Interviewer: The target is an HxlR-like helix-turn-helix protein from Halobacteria: MLEKTTDDWQRTWHHLQQGLGNKWALHVLHVLATDAYSFSGLKREIDGISETMLSRRLSDLMEKGFIEKSTLPTTPPRTLYELTAAGERVATFLEEMEQITALAETSDGAQLLFEA

The starting design is a 94-residue minibinder: DDDDDDDDSSERRRELYEYIKEVLKIHEESLKEVARKNPDNPGIDLIQRLLKSFAELAEVVFEDDDSSDSEIDFVLLLFEFTNKVVAQFLKSIQ

The two are predicted to dock like this:
């Protein structure tokens, strides 16, 4: 019986989600995968996030090299956030991971992927 | 800002990336064999896409000399996840 091996990757997935700073980091990446946004635009698109939490997630993602900030030469100047090339690849990888975890949470999917 | 620090970090990153590529190659070869023996298993495509997504991410990050340590550390976390998913899948289908 090999059904107990599915628990190892689920624990790793849980650690990964904690390392990203929970759902807010995933939300920021998801929204930015569609377009560049200002801080206030991101706050509107991510229901329930506080300004403090959004600021922390943006700083963390910039430190990780997954997003960058640019300033448009408008009057007044506008600051926009967008994914870097690495950020785009991280977003794609996380989307694939979510598909696998969603399938693994079903009885049929877990049997197909991880159980005989 | 010491040259020794930069050279040591770059050498470690290069060695790490070569290791990652070797592991990915082993996974790819194992998945090809399993796909040949199990052509109708839909999980194979999902696992192959995850592996490809990780390989492309690793390439972007490791081939950019300006990547931060934080960026590399996060990619290593994703590498660990990828390895566990592939290993568990290969074990289950055997």
């Amino acid at each position: 019986m090999l059904e107990k091996t599915t628990d190892d990757w689920q624990r790793t997935w849980h650690h990964l989600q904690q390392g990203l700073g929970n759902k807010w980091a995933l939300h920021v990446l998801h929204v930015l995968a569609t377009d560049a946004y200002s801080f206030s635009g991101l706050k509107r698109e991510i229901d329930g996030i506080s300004e403090t939490m959004l600021s922390r997630r943006l700083s963390d993602l910039m430190e990780k090299g997954f997003i960058e900030k640019s300033t448009l030469p408008t009057t007044p100047p506008r600051t926009l956030y967008e994914l870097t090339a690495a950020g785009e690849r991280v977003a794609t990888f996380l989307e694939e991971m979510e598909q696998i975890t969603a399938l693994a949470e079903t009885s049929d999917g877990a049997q197909l992927l991880f159980e005989a | 800002d010491d040259d020794d620090d930069d050279d040591d970090s770059s050498e470690r990153r290069r060695e790490l990336y070569e290791y990652i590529k070797e592991v990915l190659k082993i996974h790819e070869e194992s998945l090809k064999e399993v796909a040949r023996k199990n052509p109708d298993n839909p999980g194979i495509d999902l696992i192959q896409r995850l592996l490809k997504s990780f390989a492309e991410l690793a390439e972007v990050v490791f081939e950019d000399d300006d990547s931060s340590d934080s960026e590399i550390d996060f990619v290593l976390l994703l590498f660990e996840f990828t390895n566990k998913v592939v290993a568990q899948f290969l074990k289950s289908i055997q």

Where does it sit?

Designer: Its second and third helices lie against a mostly helical site that includes target Trp9, Leu16, Lys64, Arg89, Phe93 and Phe114. All structures and outcomes here are computed predictions, not laboratory measurements.

Interviewer: What does Leu50Trp do? Binder Leu50, in helix 2, rests against target Phe93, Glu96, Met97 and Ile100.

Designer: The design ranks far worse, and no reliable pose emerges. The indole is probably too bulky for this space.

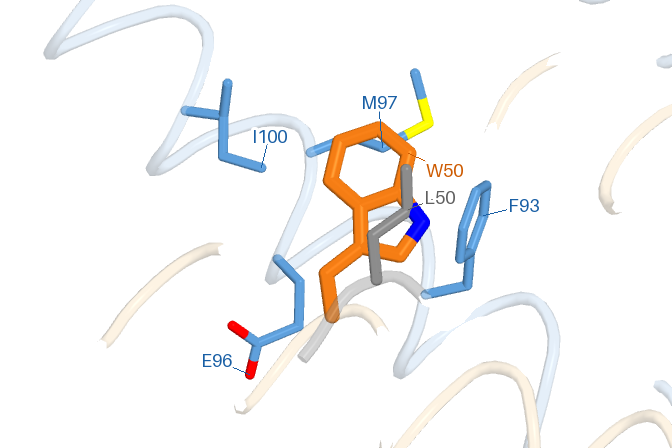
Leu50Trp is shown with the old side chain gray, the new one orange, and target Phe93, Glu96, Met97 and Ile100 blue. Throughout, dashed lines are the polar contacts of just the one model drawn; the text goes by what most predictions agree on, which may be fewer bonds.

Interviewer: And Leu57Glu with Leu77Ile? Binder Leu57 touches target Arg89 and Val90, while Leu77, in helix 3, meets target Leu16.

Designer: The predicted effect is strongly negative, with no dependable placement. Burying a carboxylate beside Val90 may be costly, but neither substitution is isolated.

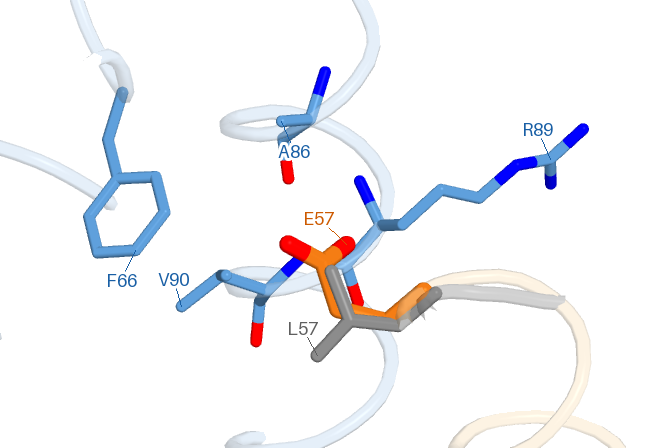
Leu57Glu is overlaid on the earlier pose beside target Arg89 and Val90.

Interviewer: What about Leu50Lys with Asn41Ser, at a loop position that grazes target Leu112?

Designer: This ranks far worse, and the binder's position becomes uncertain. I suspect the charge introduced beside target Phe93 and Met97, although Ser41 could contribute.

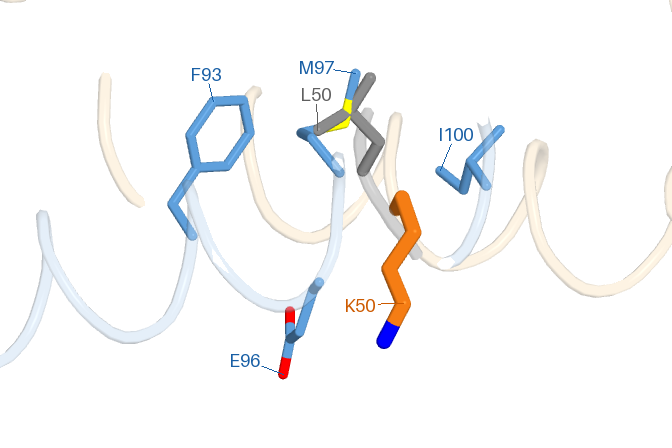
Leu50Lys appears with target Phe93, Glu96, Met97 and Ile100.

Interviewer: Binder Phe81, in helix 3, contacts target Thr12 and Met97. How does Phe81Val fare?

Designer: It ranks better and becomes the parent sequence. Valine keeps both contacts and adds target Trp13, while binder Ile47 reaches target Leu113. The smaller side chain may let the helices settle closer.

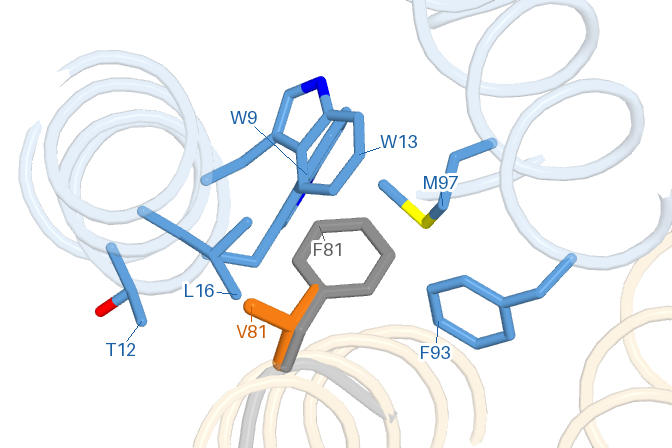
Phe81Val is shown among target Trp9, Thr12, Trp13 and Met97.

Interviewer: And Ser68Pro with Val85Leu? The loop serine brushes target Glu63 and Lys64; the helix 3 valine meets target Trp9, Met97 and Phe114.

Designer: The predicted effect is positive, so both carry forward. Pro68 lies against Lys64, and Leu85 touches target Trp9, Ile100 and Phe114. Proline may steady the loop and leucine may fill space better, but their contributions cannot be separated.

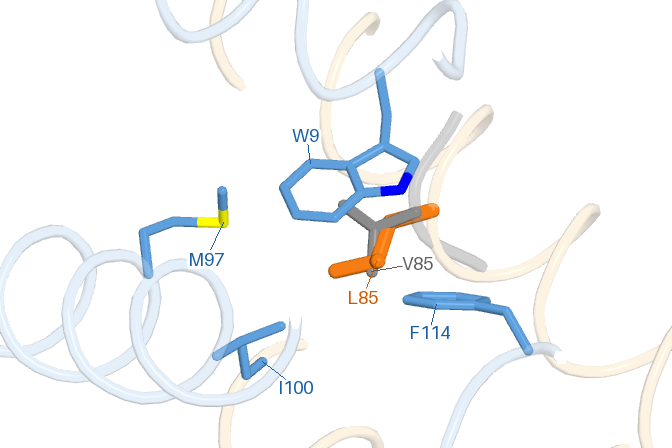
Val85Leu appears with target Trp9, Met97, Ile100 and Phe114.

Interviewer: Binder Glu56, in helix 2, forms a salt bridge with target Arg89. What happens with Glu56Trp?

Designer: A much weaker binder is expected. Tryptophan lies against target Arg89 and Thr92, while binder Ser53 loses its hydrogen bond to target Glu96. The ring's bulk may disturb neighbouring contacts.

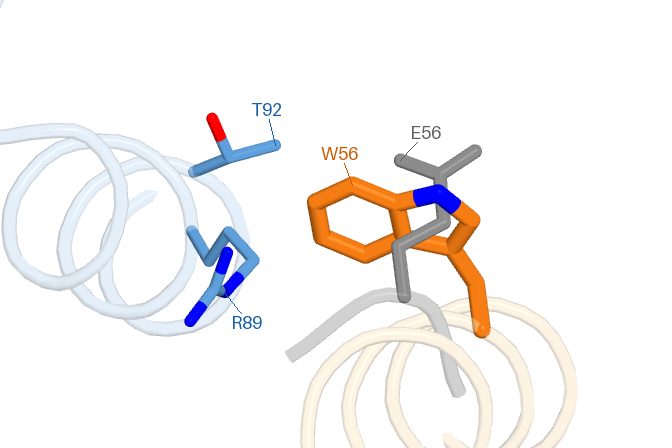
Glu56Trp is drawn beside target Arg89 and Thr92.

Interviewer: What of Ser70Ala, Leu77Gln and Gln88Lys, all in helix 3? The serine hydrogen-bonds to target Glu63's backbone, the leucine now only grazes target Leu16, and the glutamine touches target Phe114.

Designer: Together they rank better, and all join the parent sequence. Ala70 contacts target Glu63 and Lys64, and Gln77 rests on Leu16. Lys88 touches target Trp9 and Phe114 and forms a salt bridge with target Asp7, while binder Lys84 gains one with target Asp8. Complementing that acidic patch plausibly helps, though no single substitution can take the credit.

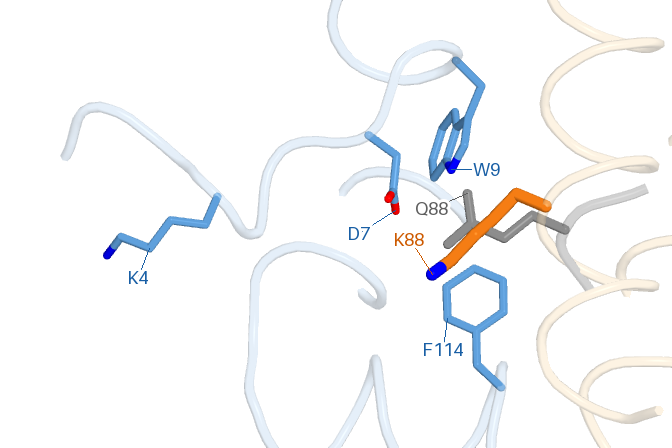
Gln88Lys appears with target Asp7, Trp9 and Phe114.

Interviewer: How about Leu57Met, Leu78Ile and Lys88Asn? Binder Leu57 and Lys88 have the partners described, and Leu78 sits against target Leu16 and Phe93.

Designer: The design ranks far worse. The pose shifts, Met57 moves to Phe93, and Asn88 has no steady partner, although Ile78 keeps both of leucine's. Losing the bridge to target Asp7 is one possible cause.

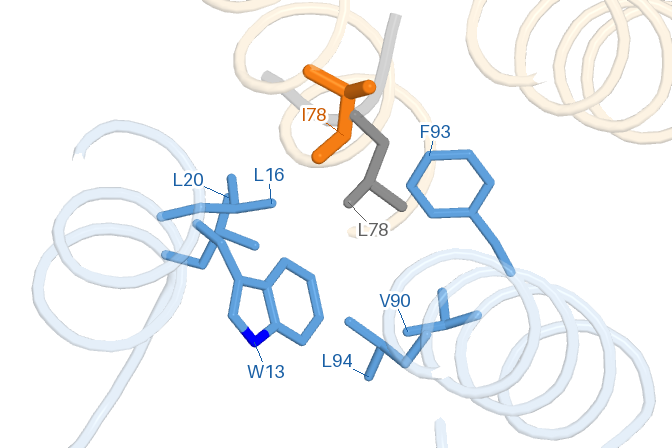
Leu78Ile is shown among target Leu16, Leu20 and Phe93.

Interviewer: And Leu50Arg, Leu57Trp and Ala70Arg, replacing side chains by target Phe93, Val90 and Lys64, respectively?

Designer: The predicted effect is strongly negative, and no trustworthy complex results. All three add bulk and two add charge, so crowding or charge burial seems likely.

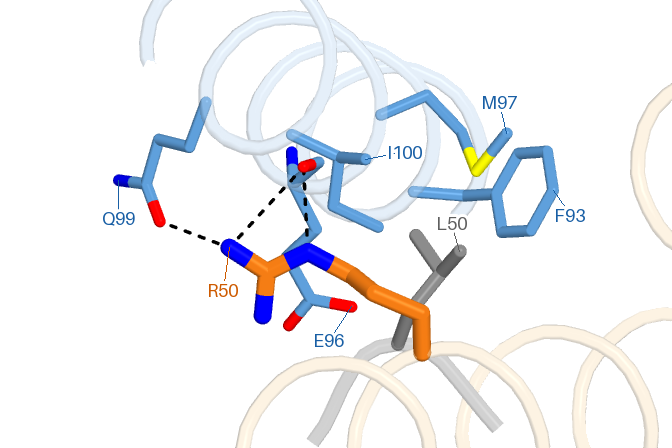
Leu50Arg appears with target Phe93, Glu96, Met97 and Ile100.

Interviewer: Binder Glu71, early in helix 3, leans on target Lys64 and Phe66. What does Glu71Asp do?

Designer: It ranks far worse. Aspartate keeps both partners, but binder Ala70 and Phe74 lose contact with Lys64. Since the charge is unchanged, shorter reach or poorer helix formation may be responsible.

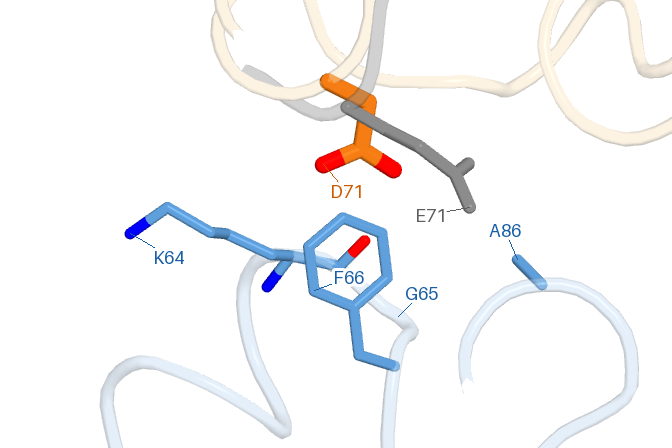
Glu71Asp is drawn beside target Lys64, Gly65 and Phe66.

Interviewer: What about Phe54Met with Leu85Trp? Binder Phe54, in helix 2, meets target Phe93; Leu85 now contacts target Trp9, Met97 and Ile100.

Designer: That is expected to be a much weaker binder. Met54 retains Phe93 and Trp85 touches target Met97 and Phe114, but the binder shifts and its Leu50 loses target Glu96 and Met97. Tryptophan may pry the surfaces apart, though methionine could share the blame.

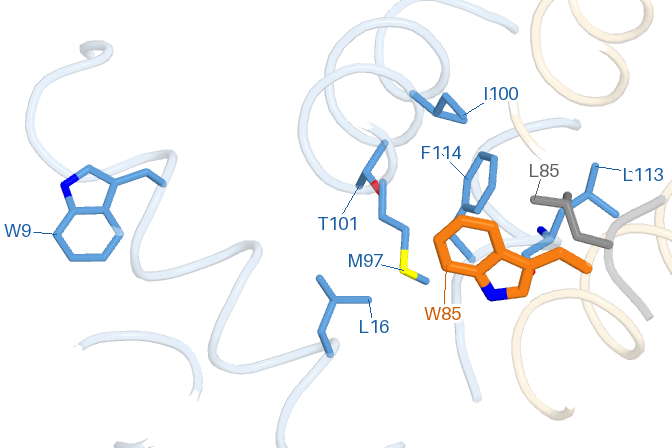
Leu85Trp appears among target Trp9, Met97, Ile100 and Phe114.

Interviewer: And Leu85Phe with Pro68Ile, where the loop meets target Lys64?

Designer: The pair ranks far worse. Ile68 keeps Lys64, Phe85 trades target Met97 for Phe114, and binder Leu46 loses target Ile100. Either an oversized ring or a looser loop could explain it.

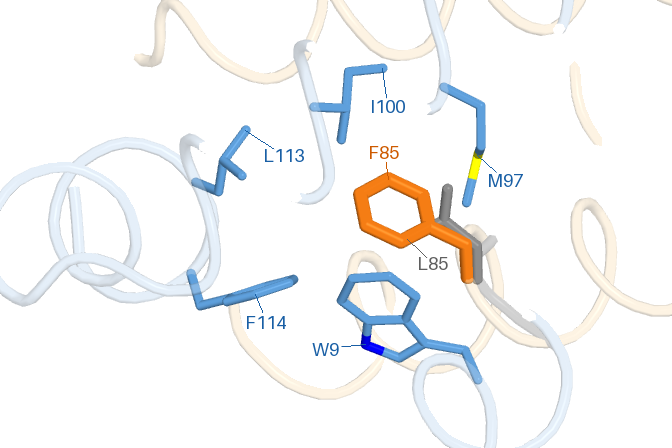
Leu85Phe is shown with target Trp9, Met97, Ile100 and Phe114.

Interviewer: In the current parent sequence, Glu56 only skims target Arg89. How does Glu56Met do?

Designer: The predicted effect is about neutral, so glutamate stays. Methionine and binder Val60 both settle against Arg89. The charge seems dispensable here, suggesting that tryptophan's problem is its size.

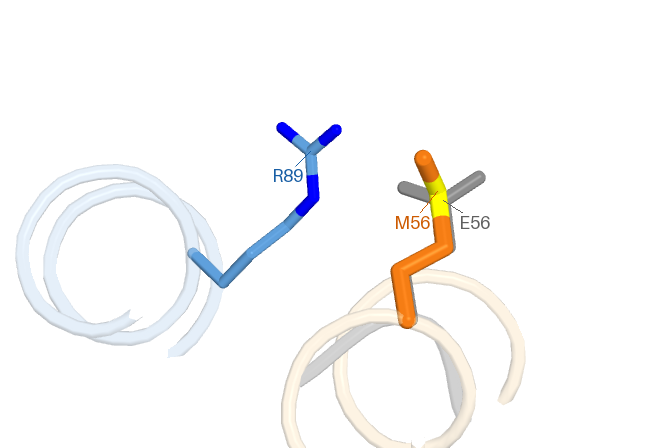
Glu56Met is drawn beside target Arg89.

Interviewer: What about Leu57Ser, opposite target Arg89 and Val90?

Designer: It ranks far worse. Serine keeps Arg89 but not Val90, probably because it is too short and polar to cover that nonpolar surface.

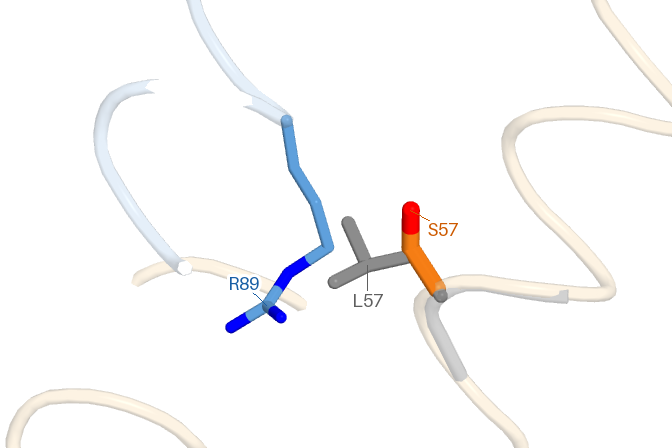
Leu57Ser appears beside target Arg89, with the old binder overlaid on the new pose.

Interviewer: Binder Ser92, near the end of helix 3, touches target Phe114. And Ser92Phe?

Designer: The ranking is essentially unchanged, and serine stays. The ring spreads over target Leu112 through Glu115, while binder Phe89 loses Phe114. The gains and losses may cancel.

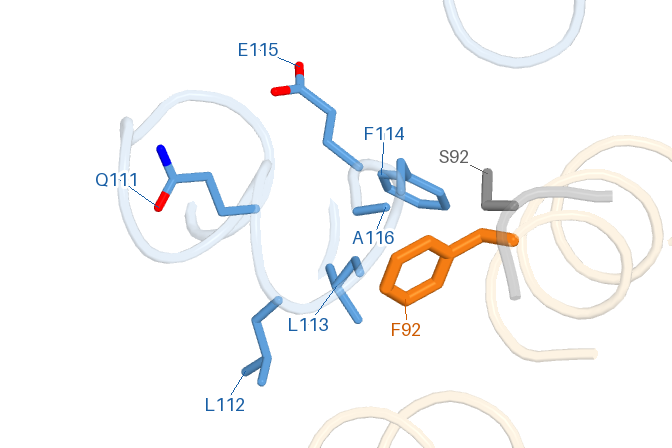
Ser92Phe is shown with target Leu112, Leu113, Phe114 and Glu115.

Interviewer: Binder Ile93 also contacts target Phe114. What does Ile93Thr do?

Designer: It ranks about the same and is not kept. Threonine hardly reaches Phe114, so this peripheral contact probably contributes little.

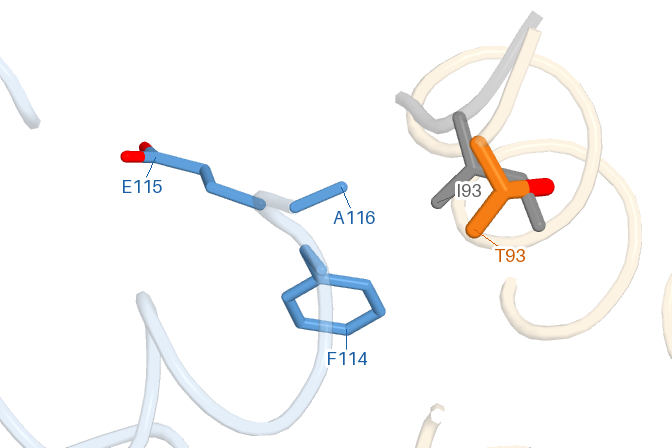
Ile93Thr appears beside target Phe114, Glu115 and Ala116.

Interviewer: And Leu50Phe, amid target Phe93, Glu96, Met97 and Ile100?

Designer: The predicted effect is strongly negative. The ring retains only Met97, the pose shifts, and binder Phe54 and Leu57 lose target Phe93 and Val90, respectively. This pocket apparently needs leucine's shape as well as its hydrophobicity.

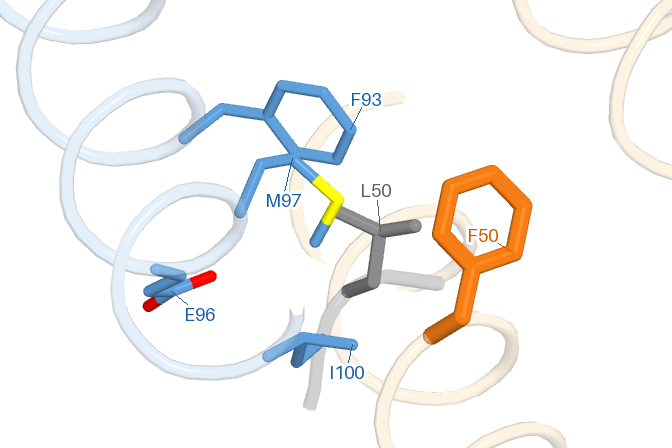
Leu50Phe is drawn with target Phe93, Glu96, Met97 and Ile100.

Interviewer: Which design is best overall?

Designer: The one carrying Ser68Pro, Ser70Ala, Leu77Gln, Phe81Val, Val85Leu and Gln88Lys. It ranks far better than the start and has a confidently predicted interface. Its sequence is: DDDDDDDDSSERRRELYEYIKEVLKIHEESLKEVARKNPDNPGIDLIQRLLKSFAELAEVVFEDDDSPDAEIDFVLQLFEVTNKLVAKFLKSIQ

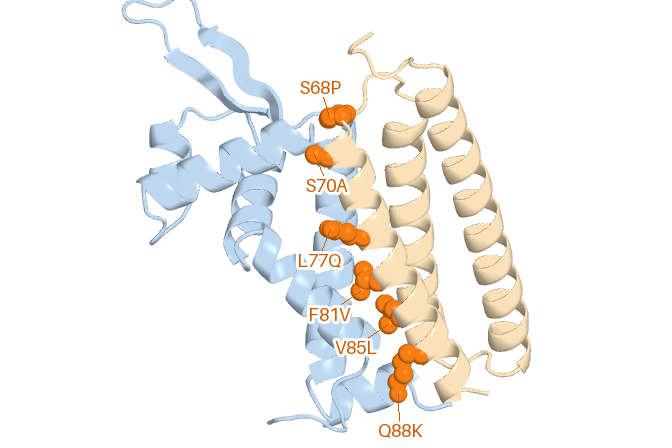
The final complex shows the target pale blue, the binder pale orange, and side chains changed from the start as orange spheres.

Interviewer: So what does this target want from a binder?

Designer: The predictions favor a closely fitted hydrophobic core. On binder helix 2, that means Leu50 against target Phe93, Met97 and Ile100, and Leu57 over target Val90. On helix 3, they favor compact Val81 by target Trp13, with Phe74 and Leu78 covering target Leu16. Leucine also appears to suit position 85, though that evidence comes from combined substitutions.

Around the core, they favor binder Glu71 over aspartate, and possibly Lys84 and Lys88 facing target Asp8 and Asp7. Binder positions 92 and 93 look tolerant. The predictions argue against aromatic or charged residues at 50, small polar ones at 57, tryptophan at 56 and probably aromatics at 85.